# Fitting a nanobody to an acidic and hydrophobic site on a nucleotidyltransferase

A surface that mixes carboxylates with exposed hydrocarbon poses an awkward problem for a binder. Covering nonpolar side chains is generally favorable, but stripping water from a nearby charge is costly unless something replaces it. The site here, on a nucleotidyltransferase family protein from Clostridiaceae, combined a cluster of aspartates with leucine-rich helices.

Target sequence: MQLINQLKEKRNEIHRIAKLYGVVKLCLFGSVVREEDNENSDVDFLVEFEEGRTLFDLIRLKQDLESLLNKPVDVVTEKSLHPLLREKIEIEAVQI

Starting nanobody: EVQLVESGGGLVQAGGSLRLSCVASGIGANLNNMAWYRQPPGNERDWVATIYKEIPVYADSVKGRFTVSRDNAKNTLYLQMNSLEPEDTATYYCWDPYRQIWGQGTLVTVSS

Predicted complex (target, then binder):
């Protein structure tokens, strides 16, 4: 089963974890969305947090998603991306 | 905590090449989203290049001459600088936008 389909099967748990840390928008991007992933690939999430959330929330979200998925996870906000990178990533991003 | 240490700077003649390194250390260090900035003498710090995983973007002034890359096994970010010009003279810094930390910088001097 492809990784993208495994993620869709776990959608409810992914959203439950995301809501704990104040995520209001959750997208996948990167090699998983392009179906170019391999056994060493991270799962890349582009997230938007509600106001008042901190780096602590992002770290905890990353850790809990890694525990759920048994894979490395990278959690990225629009604010942490250079505008040129943000444009490239938003073209491929898929809301989950 | 994560620390960033740059190296590889020095004096080079115009047209020459240098490779800068930025070593990240500390528990939880990763280099997935990293940038290079430079500060010319007496001037503000300017963005040079950013890399997210395999996707690099460059300032127009360095496009085609500089290449950013990384080696995750060594926790090292690189900046390969070719066809150097005197205006490239600056202290070069690596930047982690996620943790909002700077390295201490490495000086590059390009002579005519």
């Amino acid at each position: 089963m492809q990784l993208i389909n495994q993620l869709k099967e776990k959608r409810n748990e992914i959203h439950r974890i995301a809501k704990l840390y104040g995520v209001v928008k959750l997208c996948l991007f990167g090699s998983v969305v392009r179906e170019e992933d391999n056994e060493n690939s991270d799962v890349d999430f582009l997230v938007e947090f509600e106001e008042g959330r901190t780096l602590f929330d992002l770290i905890r979200l990353k850790q809990d998603l890694e525990s759920l998925l048994n894979k490395p996870v990278d959690v990225v906000t629009e604010k942490s991306l250079h505008p040129l990178l943000r444009e490239k990533i938003e073209i491929e991003a898929v809301q989950i | 905590e994560v620390q960033l240490v740059e190296s590889g700077g020095g004096l080079v003649q115009a047209g020459g090449s240098l490779r800068l390194s930025c070593v990240a250390s500390g528990i939880g260090a990763n280099l997935n989203n990293m940038a290079w900035y430079r500060q010319p003498p007496g001037n503000e710090r300017d963005w040079v290049a950013t890399i997210y995983k395999e996707i690099p973007v460059y300032a127009d002034s360095v496009k085609g001459r500089f290449t950013v890359s990384r080696d995750n096994a060594k926790n090292t970010l690189y900046l390969q600088m070719n066809s150097l010009e005197p205006e490239d003279t600056a202290t070069y810094y690596c930047w982690d936008p996620y943790r909002q930390i700077w390295g201490q910088g490495t000086l590059v001097t390009v002579s005519s």

All structures and binding outcomes here were predicted by computation, and none was measured in an assay. Residues are numbered sequentially along each chain, without an antibody numbering scheme. Every change was made to the nanobody, and each candidate was built from and compared with the working design, the best one up to that point.

## Tyr52Ala + Tyr98Asn

Tyr52 in CDR2 lay against target Phe29, Asp74, Val76, Leu85 and Ile89, with hydrogen bonds to Asp44 and Asp74, while Tyr98 in CDR3 rested on target Leu55 and Leu58. Replacing them with alanine and asparagine reduced predicted binding. No reliable binding geometry emerged, though removing both rings probably sacrificed considerable buried surface.

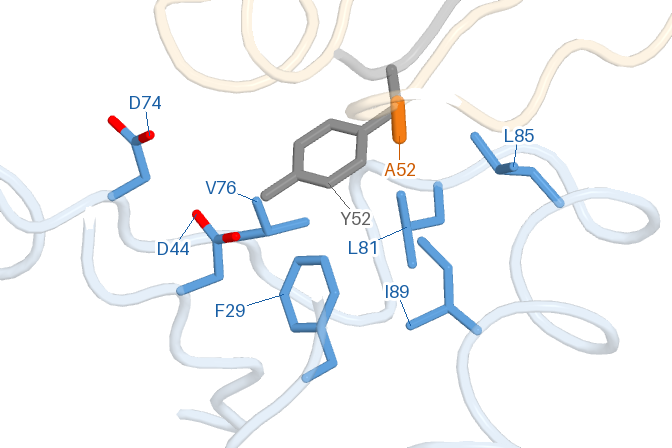
Tyr52Ala near target Phe29, Asp44 and Asp74, with the old side chain gray, the new one orange and target residues blue. Dashes in these pictures mark polar contacts in a single prediction; the text follows the consensus of the predictions, so the two can differ.

## Tyr52Arg + Tyr98Trp

The same tyrosines, one at the aspartates and one on the leucine pair, became arginine and tryptophan. This candidate scored below the starting design and could not be placed with confidence. A positive charge near the aspartates apparently was not enough, although the bulkier tryptophan could equally have been responsible.

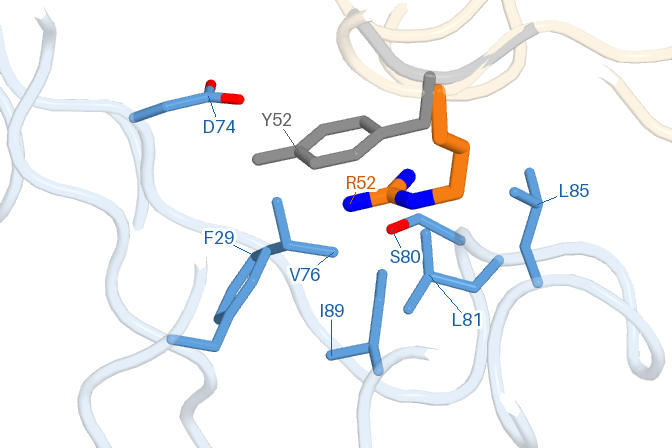
Tyr52Arg, superimposed on the earlier pose, near target Phe29, Asp74 and Val76.

## Asn33Ile

Asn33 in CDR1, which hydrogen-bonded to the backbone of target Ser80, was changed to isoleucine. Computed binding went down, and the pose was uncertain. Isoleucine cannot make that bond, and presumably did not fit well enough in these surroundings to compensate.

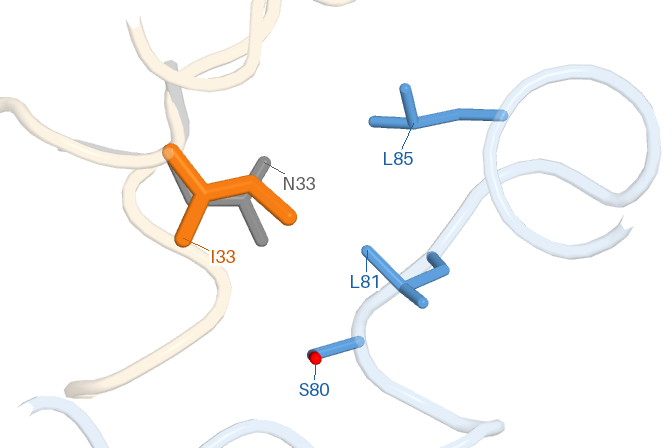
Asn33Ile beside target Ser80, Leu81 and Leu85.

## Leu31Thr + Tyr98Leu

Leu31 in CDR1, which had no consistent target contact, became threonine, and Tyr98, on target Leu55 and Leu58, became leucine. Predicted binding improved, making this the working design.

Leu98 kept both leucine contacts and added target Ser80, while Thr31 still had no steady partner. Elsewhere, target Asp74 lost its contacts with binder Tyr52 but gained a hydrogen bond from Asn32 and a salt bridge from Lys53. A compact aliphatic side chain may have suited the leucine pair, or threonine may have shifted CDR1; neither change was tested alone.

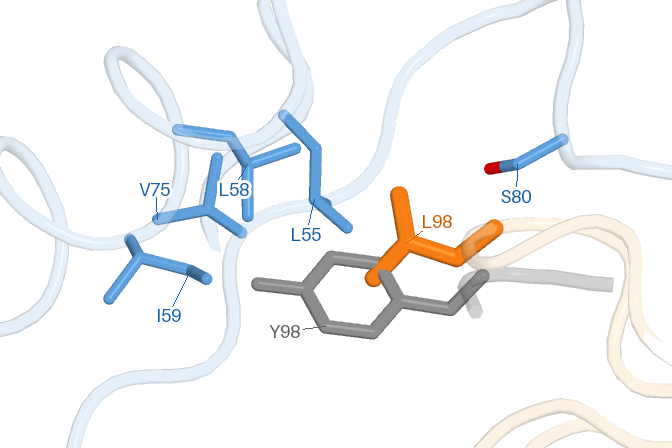
Tyr98Leu with target Leu55, Leu58 and Ser80.

## Val57Lys + Leu98Tyr

Lysine replaced CDR2 Val57, which sat against target Leu84 and Leu85, and Leu98, on the leucine pair and target Ser80, reverted to tyrosine. The candidate ranked far worse, with no dependable pose. Putting a charge against nonpolar side chains was a likely cost, possibly compounded by the reversion.

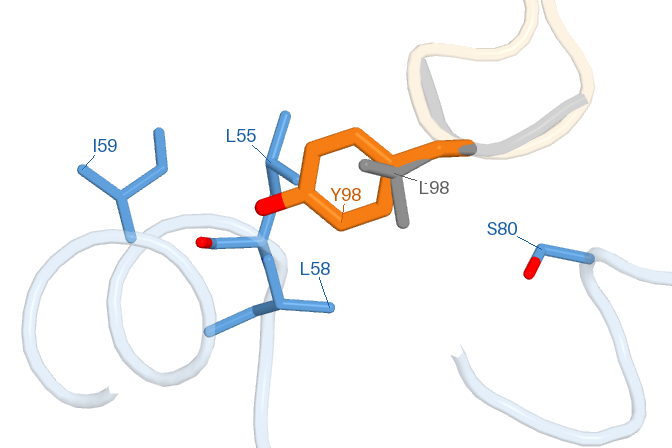
Leu98Tyr, overlaid on the earlier pose, near target Leu55 and Leu58.

## Pro56Gln + Leu98Asp

Pro56 in CDR2 only grazed target Lys88, whereas Leu98 contacted target Leu55, Leu58 and Ser80. Changing them to glutamine and aspartate was predicted to weaken binding. The new contacts were unclear, but a carboxylate would be a poor partner for leucines, and losing proline may have loosened CDR2.

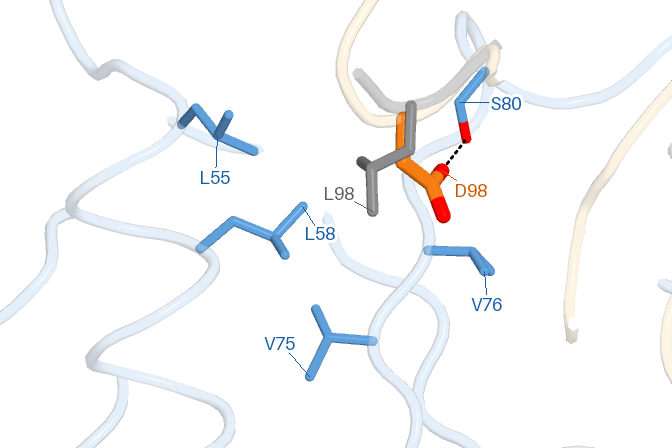
Leu98Asp near target Leu55, Leu58 and Ser80.

## Ile55Met

Ile55 in CDR2, touching target Leu85, became methionine. Computed binding went up, and the change was carried forward. Met55 retained Leu85 and also reached target Lys88, while binder Lys53 gained packing against target Asp42. The longer, more flexible side chain probably followed the helix surface more easily.

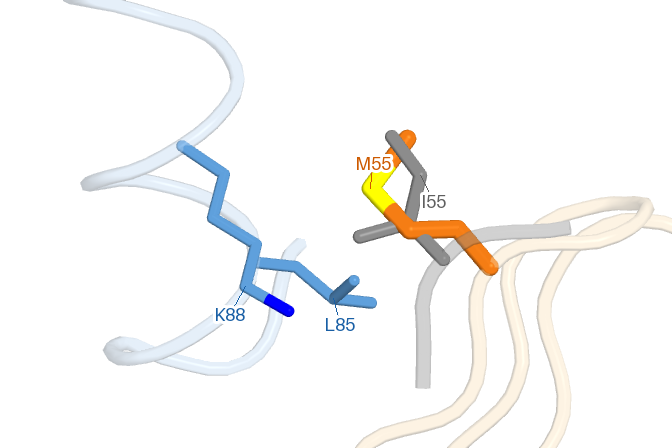
Ile55Met beside target Leu85 and Lys88.

## Lys53Leu + Pro97Glu

Lys53 in CDR2 formed salt bridges with target Asp42, Asp44 and Asp74, and Pro97 in CDR3 leaned on target Ser80. With leucine and glutamate in their places, predicted binding fell sharply, and no convincing complex was found. The pair removed the aspartates' counterion and added negative charge, a plausible double penalty at an acidic site.

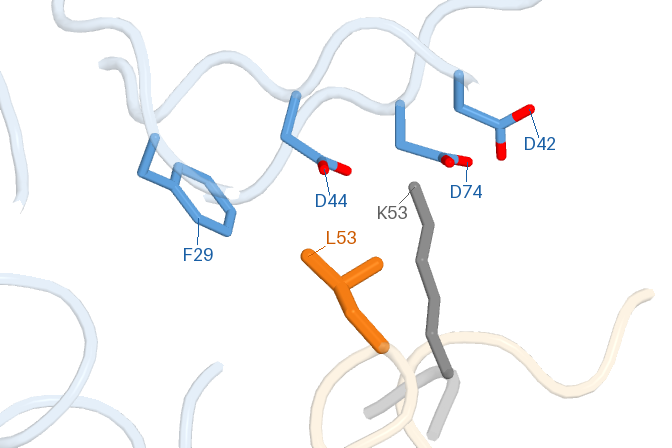
Lys53Leu, superimposed on the earlier pose, near target Asp42, Asp44 and Asp74.

## Asn33Val + Pro97Gly

Two binder residues at target Ser80 changed together: Asn33, bonded to its backbone, became valine, and Pro97, resting against it, became glycine. The candidate scored far above the working design and replaced it.

Val33 nestled against target Ser80 and Leu81, and Gly97 only brushed Ser80. Binder Trp95 now met Ser80, Gln100 reached target Lys79, and Asn32 moved its hydrogen bond from target Asp74 to the backbone of Val75. Binder Thr50 lost contact with target His82 and Leu85.

Glycine may have let CDR3 settle differently, and valine may have fitted where the larger isoleucine had not. Isoleucine was tried in a different background, however, so the credit could not be divided.

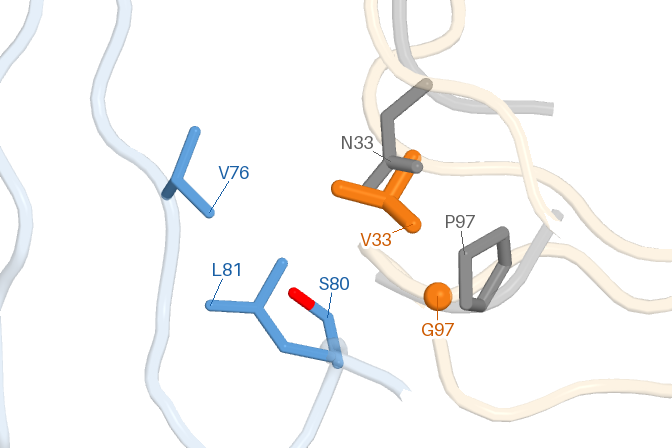
Asn33Val + Pro97Gly with target Val76, Ser80 and Leu81.

## Trp95Ser + Gln100Glu

In CDR3, Trp95 on target Ser80 became serine, and Gln100 on target Lys79 became glutamate. Predicted binding was greatly reduced. Neither new residue held a steady contact, so no salt bridge to Lys79 appeared. Binder Leu98 also slipped from the leucine pair onto Ser80, suggesting that the original residues helped position the loop.

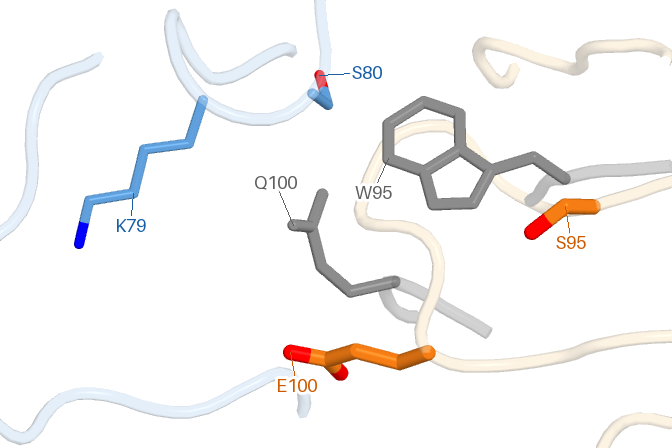
Trp95Ser + Gln100Glu near target Lys79 and Ser80.

## Asn32Leu

Leucine replaced Asn32, the CDR1 residue hydrogen-bonded to the backbone of target Val75. This candidate ranked worse. Leu32 lay against target Asp74 and Val76, while binder Leu98 left the leucine pair and Arg99 picked up target Leu55. The new packing apparently did not repay the lost hydrogen bond and the shift in CDR3.

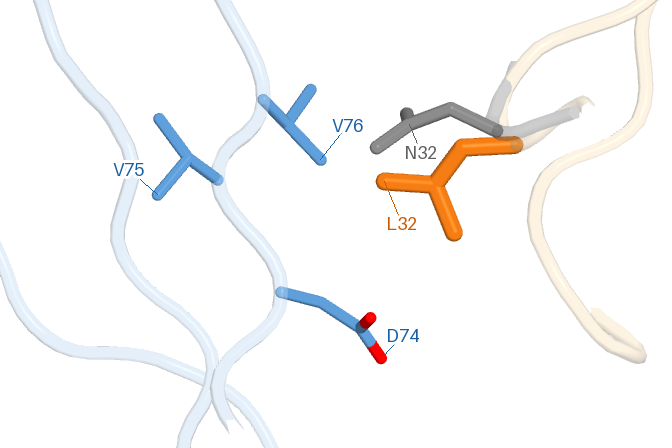
Asn32Leu beside target Asp74, Val75 and Val76.

## Lys53Asn + Trp95Asn

Asparagine was substituted for both Lys53, at the three target aspartates, and Trp95, at target Ser80. Computed binding dropped steeply, leaving the pose unresolved. A short, neutral amide probably could supply neither lysine's reach and charge nor tryptophan's broad surface.

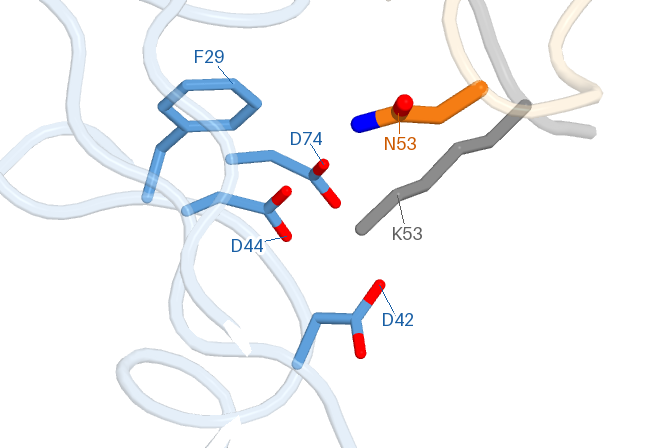
Lys53Asn, overlaid on the earlier pose, near target Asp42, Asp44 and Asp74.

## Tyr52Gln + Val57Tyr

By now Tyr52 contacted target Phe29, Asp44 and Val76, hydrogen-bonding to Asp44, and Val57 touched target Leu84, Leu85 and Lys88. With glutamine and tyrosine at these positions, the candidate scored far below the working design.

Gln52 kept Phe29 and Val76 but bonded to target Asp74 instead, and Tyr57 retained only Leu85. Binder Asn32 lost its backbone bond, and Val33 moved from target Ser80 and Leu81 to Val76. The disturbance in CDR2 thus seemed to spread to CDR1.

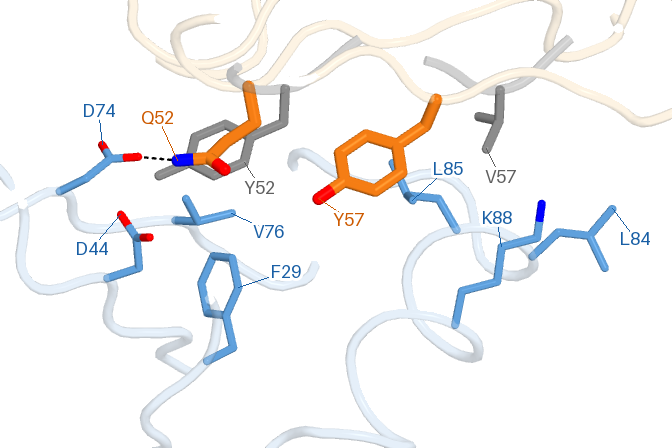
Tyr52Gln + Val57Tyr with target Phe29, Asp44, Asp74, Leu84 and Leu85.

## Tyr52Ala + Arg99Lys

Alanine replaced Tyr52 at target Phe29, Asp44 and Val76, and lysine replaced CDR3 Arg99, which only skimmed target Leu55. The pair was predicted to weaken binding greatly and gave no trustworthy pose. Losing tyrosine seemed the likelier cause, since the other change was conservative and peripheral, but the two were not separated.

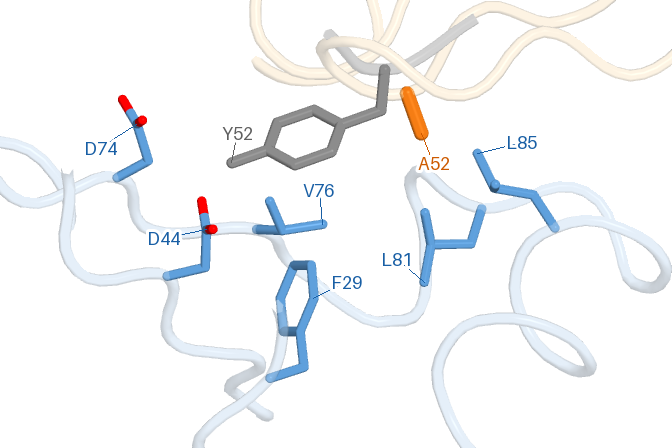
Tyr52Ala, superimposed on the earlier pose, near target Phe29, Asp44 and Val76.

## Val57Leu + Gly97Asn

Val57, against target Leu84, Leu85 and Lys88, became leucine, and Gly97, lightly touching target Ser80, became asparagine. The result ranked far worse, and its contacts could not be assigned. Leucine may have crowded the helix, or asparagine may have disfavored a loop conformation open to glycine.

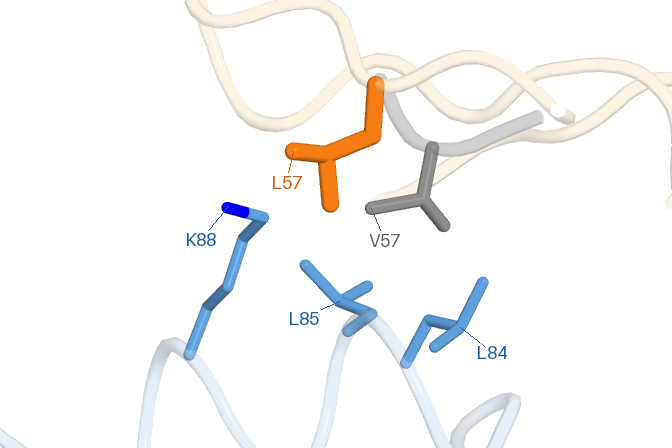
Val57Leu beside target Leu84, Leu85 and Lys88.

## Asn32Phe

Asn32, with its bond to the target Val75 backbone, was next changed to phenylalanine. There was a large loss in predicted binding. Phe32 found no stable contact, and binder Val33 lost target Leu81. Together with the leucine result, this suggested that the position needed a hydrogen-bonding group and had little use for nonpolar bulk.

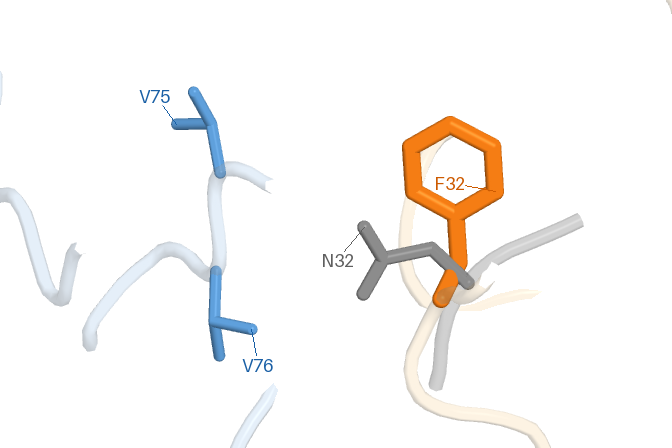
Asn32Phe near target Val75 and Val76.

## Tyr52Trp

Tyr52, lying on target Phe29 and Val76 and bonded to Asp44, became tryptophan. Computed binding went far down, with no well-defined pose. Aromatic character alone was apparently insufficient: the indole is larger and lacks the hydroxyl that tyrosine can offer a carboxylate.

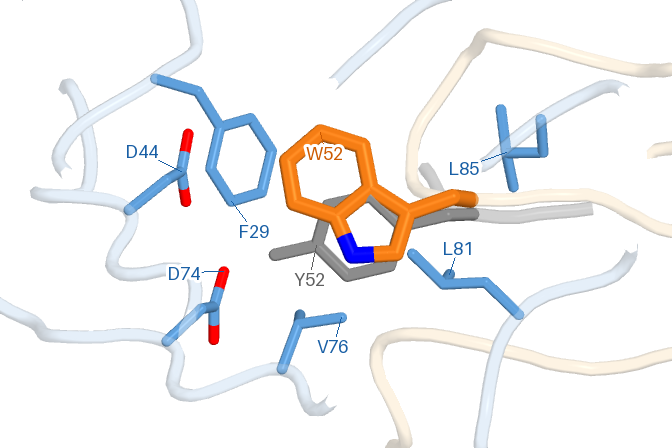
Tyr52Trp among target Phe29, Asp44 and Val76.

## Val33Leu + Met55Ile

Val33, on target Ser80 and Leu81, became leucine. Met55, by now only in glancing contact with target Phe29, Leu85 and Ile89, reverted to isoleucine. The candidate scored far below the working design and could not be reliably placed. Limited room at position 33 would fit both this result and the earlier Asn33Ile.

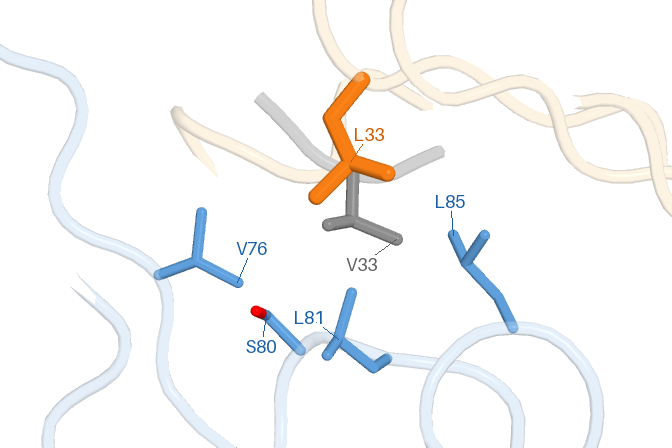
Val33Leu near target Val76, Ser80 and Leu81.

## Met55Ile

Met55, with those same light contacts, was then changed to isoleucine alone. Predicted binding was reduced, though by less than in the pair, which suggested that Val33Leu carried its own cost. Ile55 sat against target Leu85, so the contacts did not explain the loss, but methionine was preferred in both backgrounds tested.

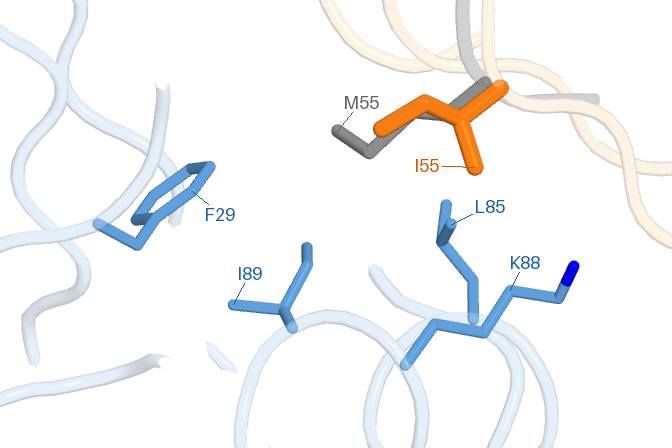
Met55Ile with target Phe29, Leu85, Lys88 and Ile89.

## The resulting design and its interface

The best design carried Leu31Thr + Asn33Val + Ile55Met + Pro97Gly + Tyr98Leu. It ranked far better than the starting nanobody, and its interface was predicted with confidence.

Final sequence: EVQLVESGGGLVQAGGSLRLSCVASGIGANTNVMAWYRQPPGNERDWVATIYKEMPVYADSVKGRFTVSRDNAKNTLYLQMNSLEPEDTATYYCWDGLRQIWGQGTLVTVSS

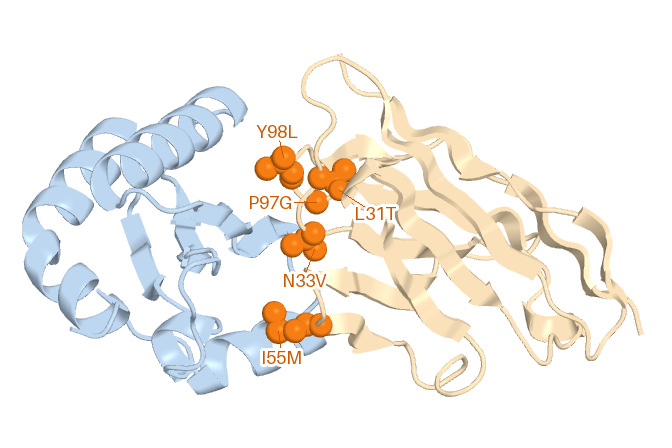
The whole final complex, with the target pale blue, the binder pale orange and side chains that differ from the start as orange spheres.

At the target's acidic cluster, the predictions favored a long cation, binder Lys53, bridging Asp42, Asp44 and Asp74. Beside it they favored Tyr52, whose ring covered target Phe29 and Val76 while its hydroxyl could satisfy Asp44, and a small amide, Asn32, bonded to the target Val75 backbone.

On the nonpolar surfaces, they favored modest aliphatic side chains: Val33 at target Ser80 and Leu81, Val57 at target Leu84 and Leu85, and Leu98 at target Leu55 and Leu58, along with flexible Met55. In CDR3, Gly97 accompanied the contacts of Trp95 with target Ser80 and Gln100 with target Lys79. Framework Trp47 covered target His82 and Leu84 but was never varied.

Single changes argued most directly against hydrophobic replacements at binder position 32, tryptophan at 52 and isoleucine at 33 or 55. With less certainty, because the changes came in pairs, the predictions also disfavored neutralizing Lys53, shrinking Tyr52 or Trp95, enlarging Val33, Val57 or Gly97, and placing charges against the target's leucines.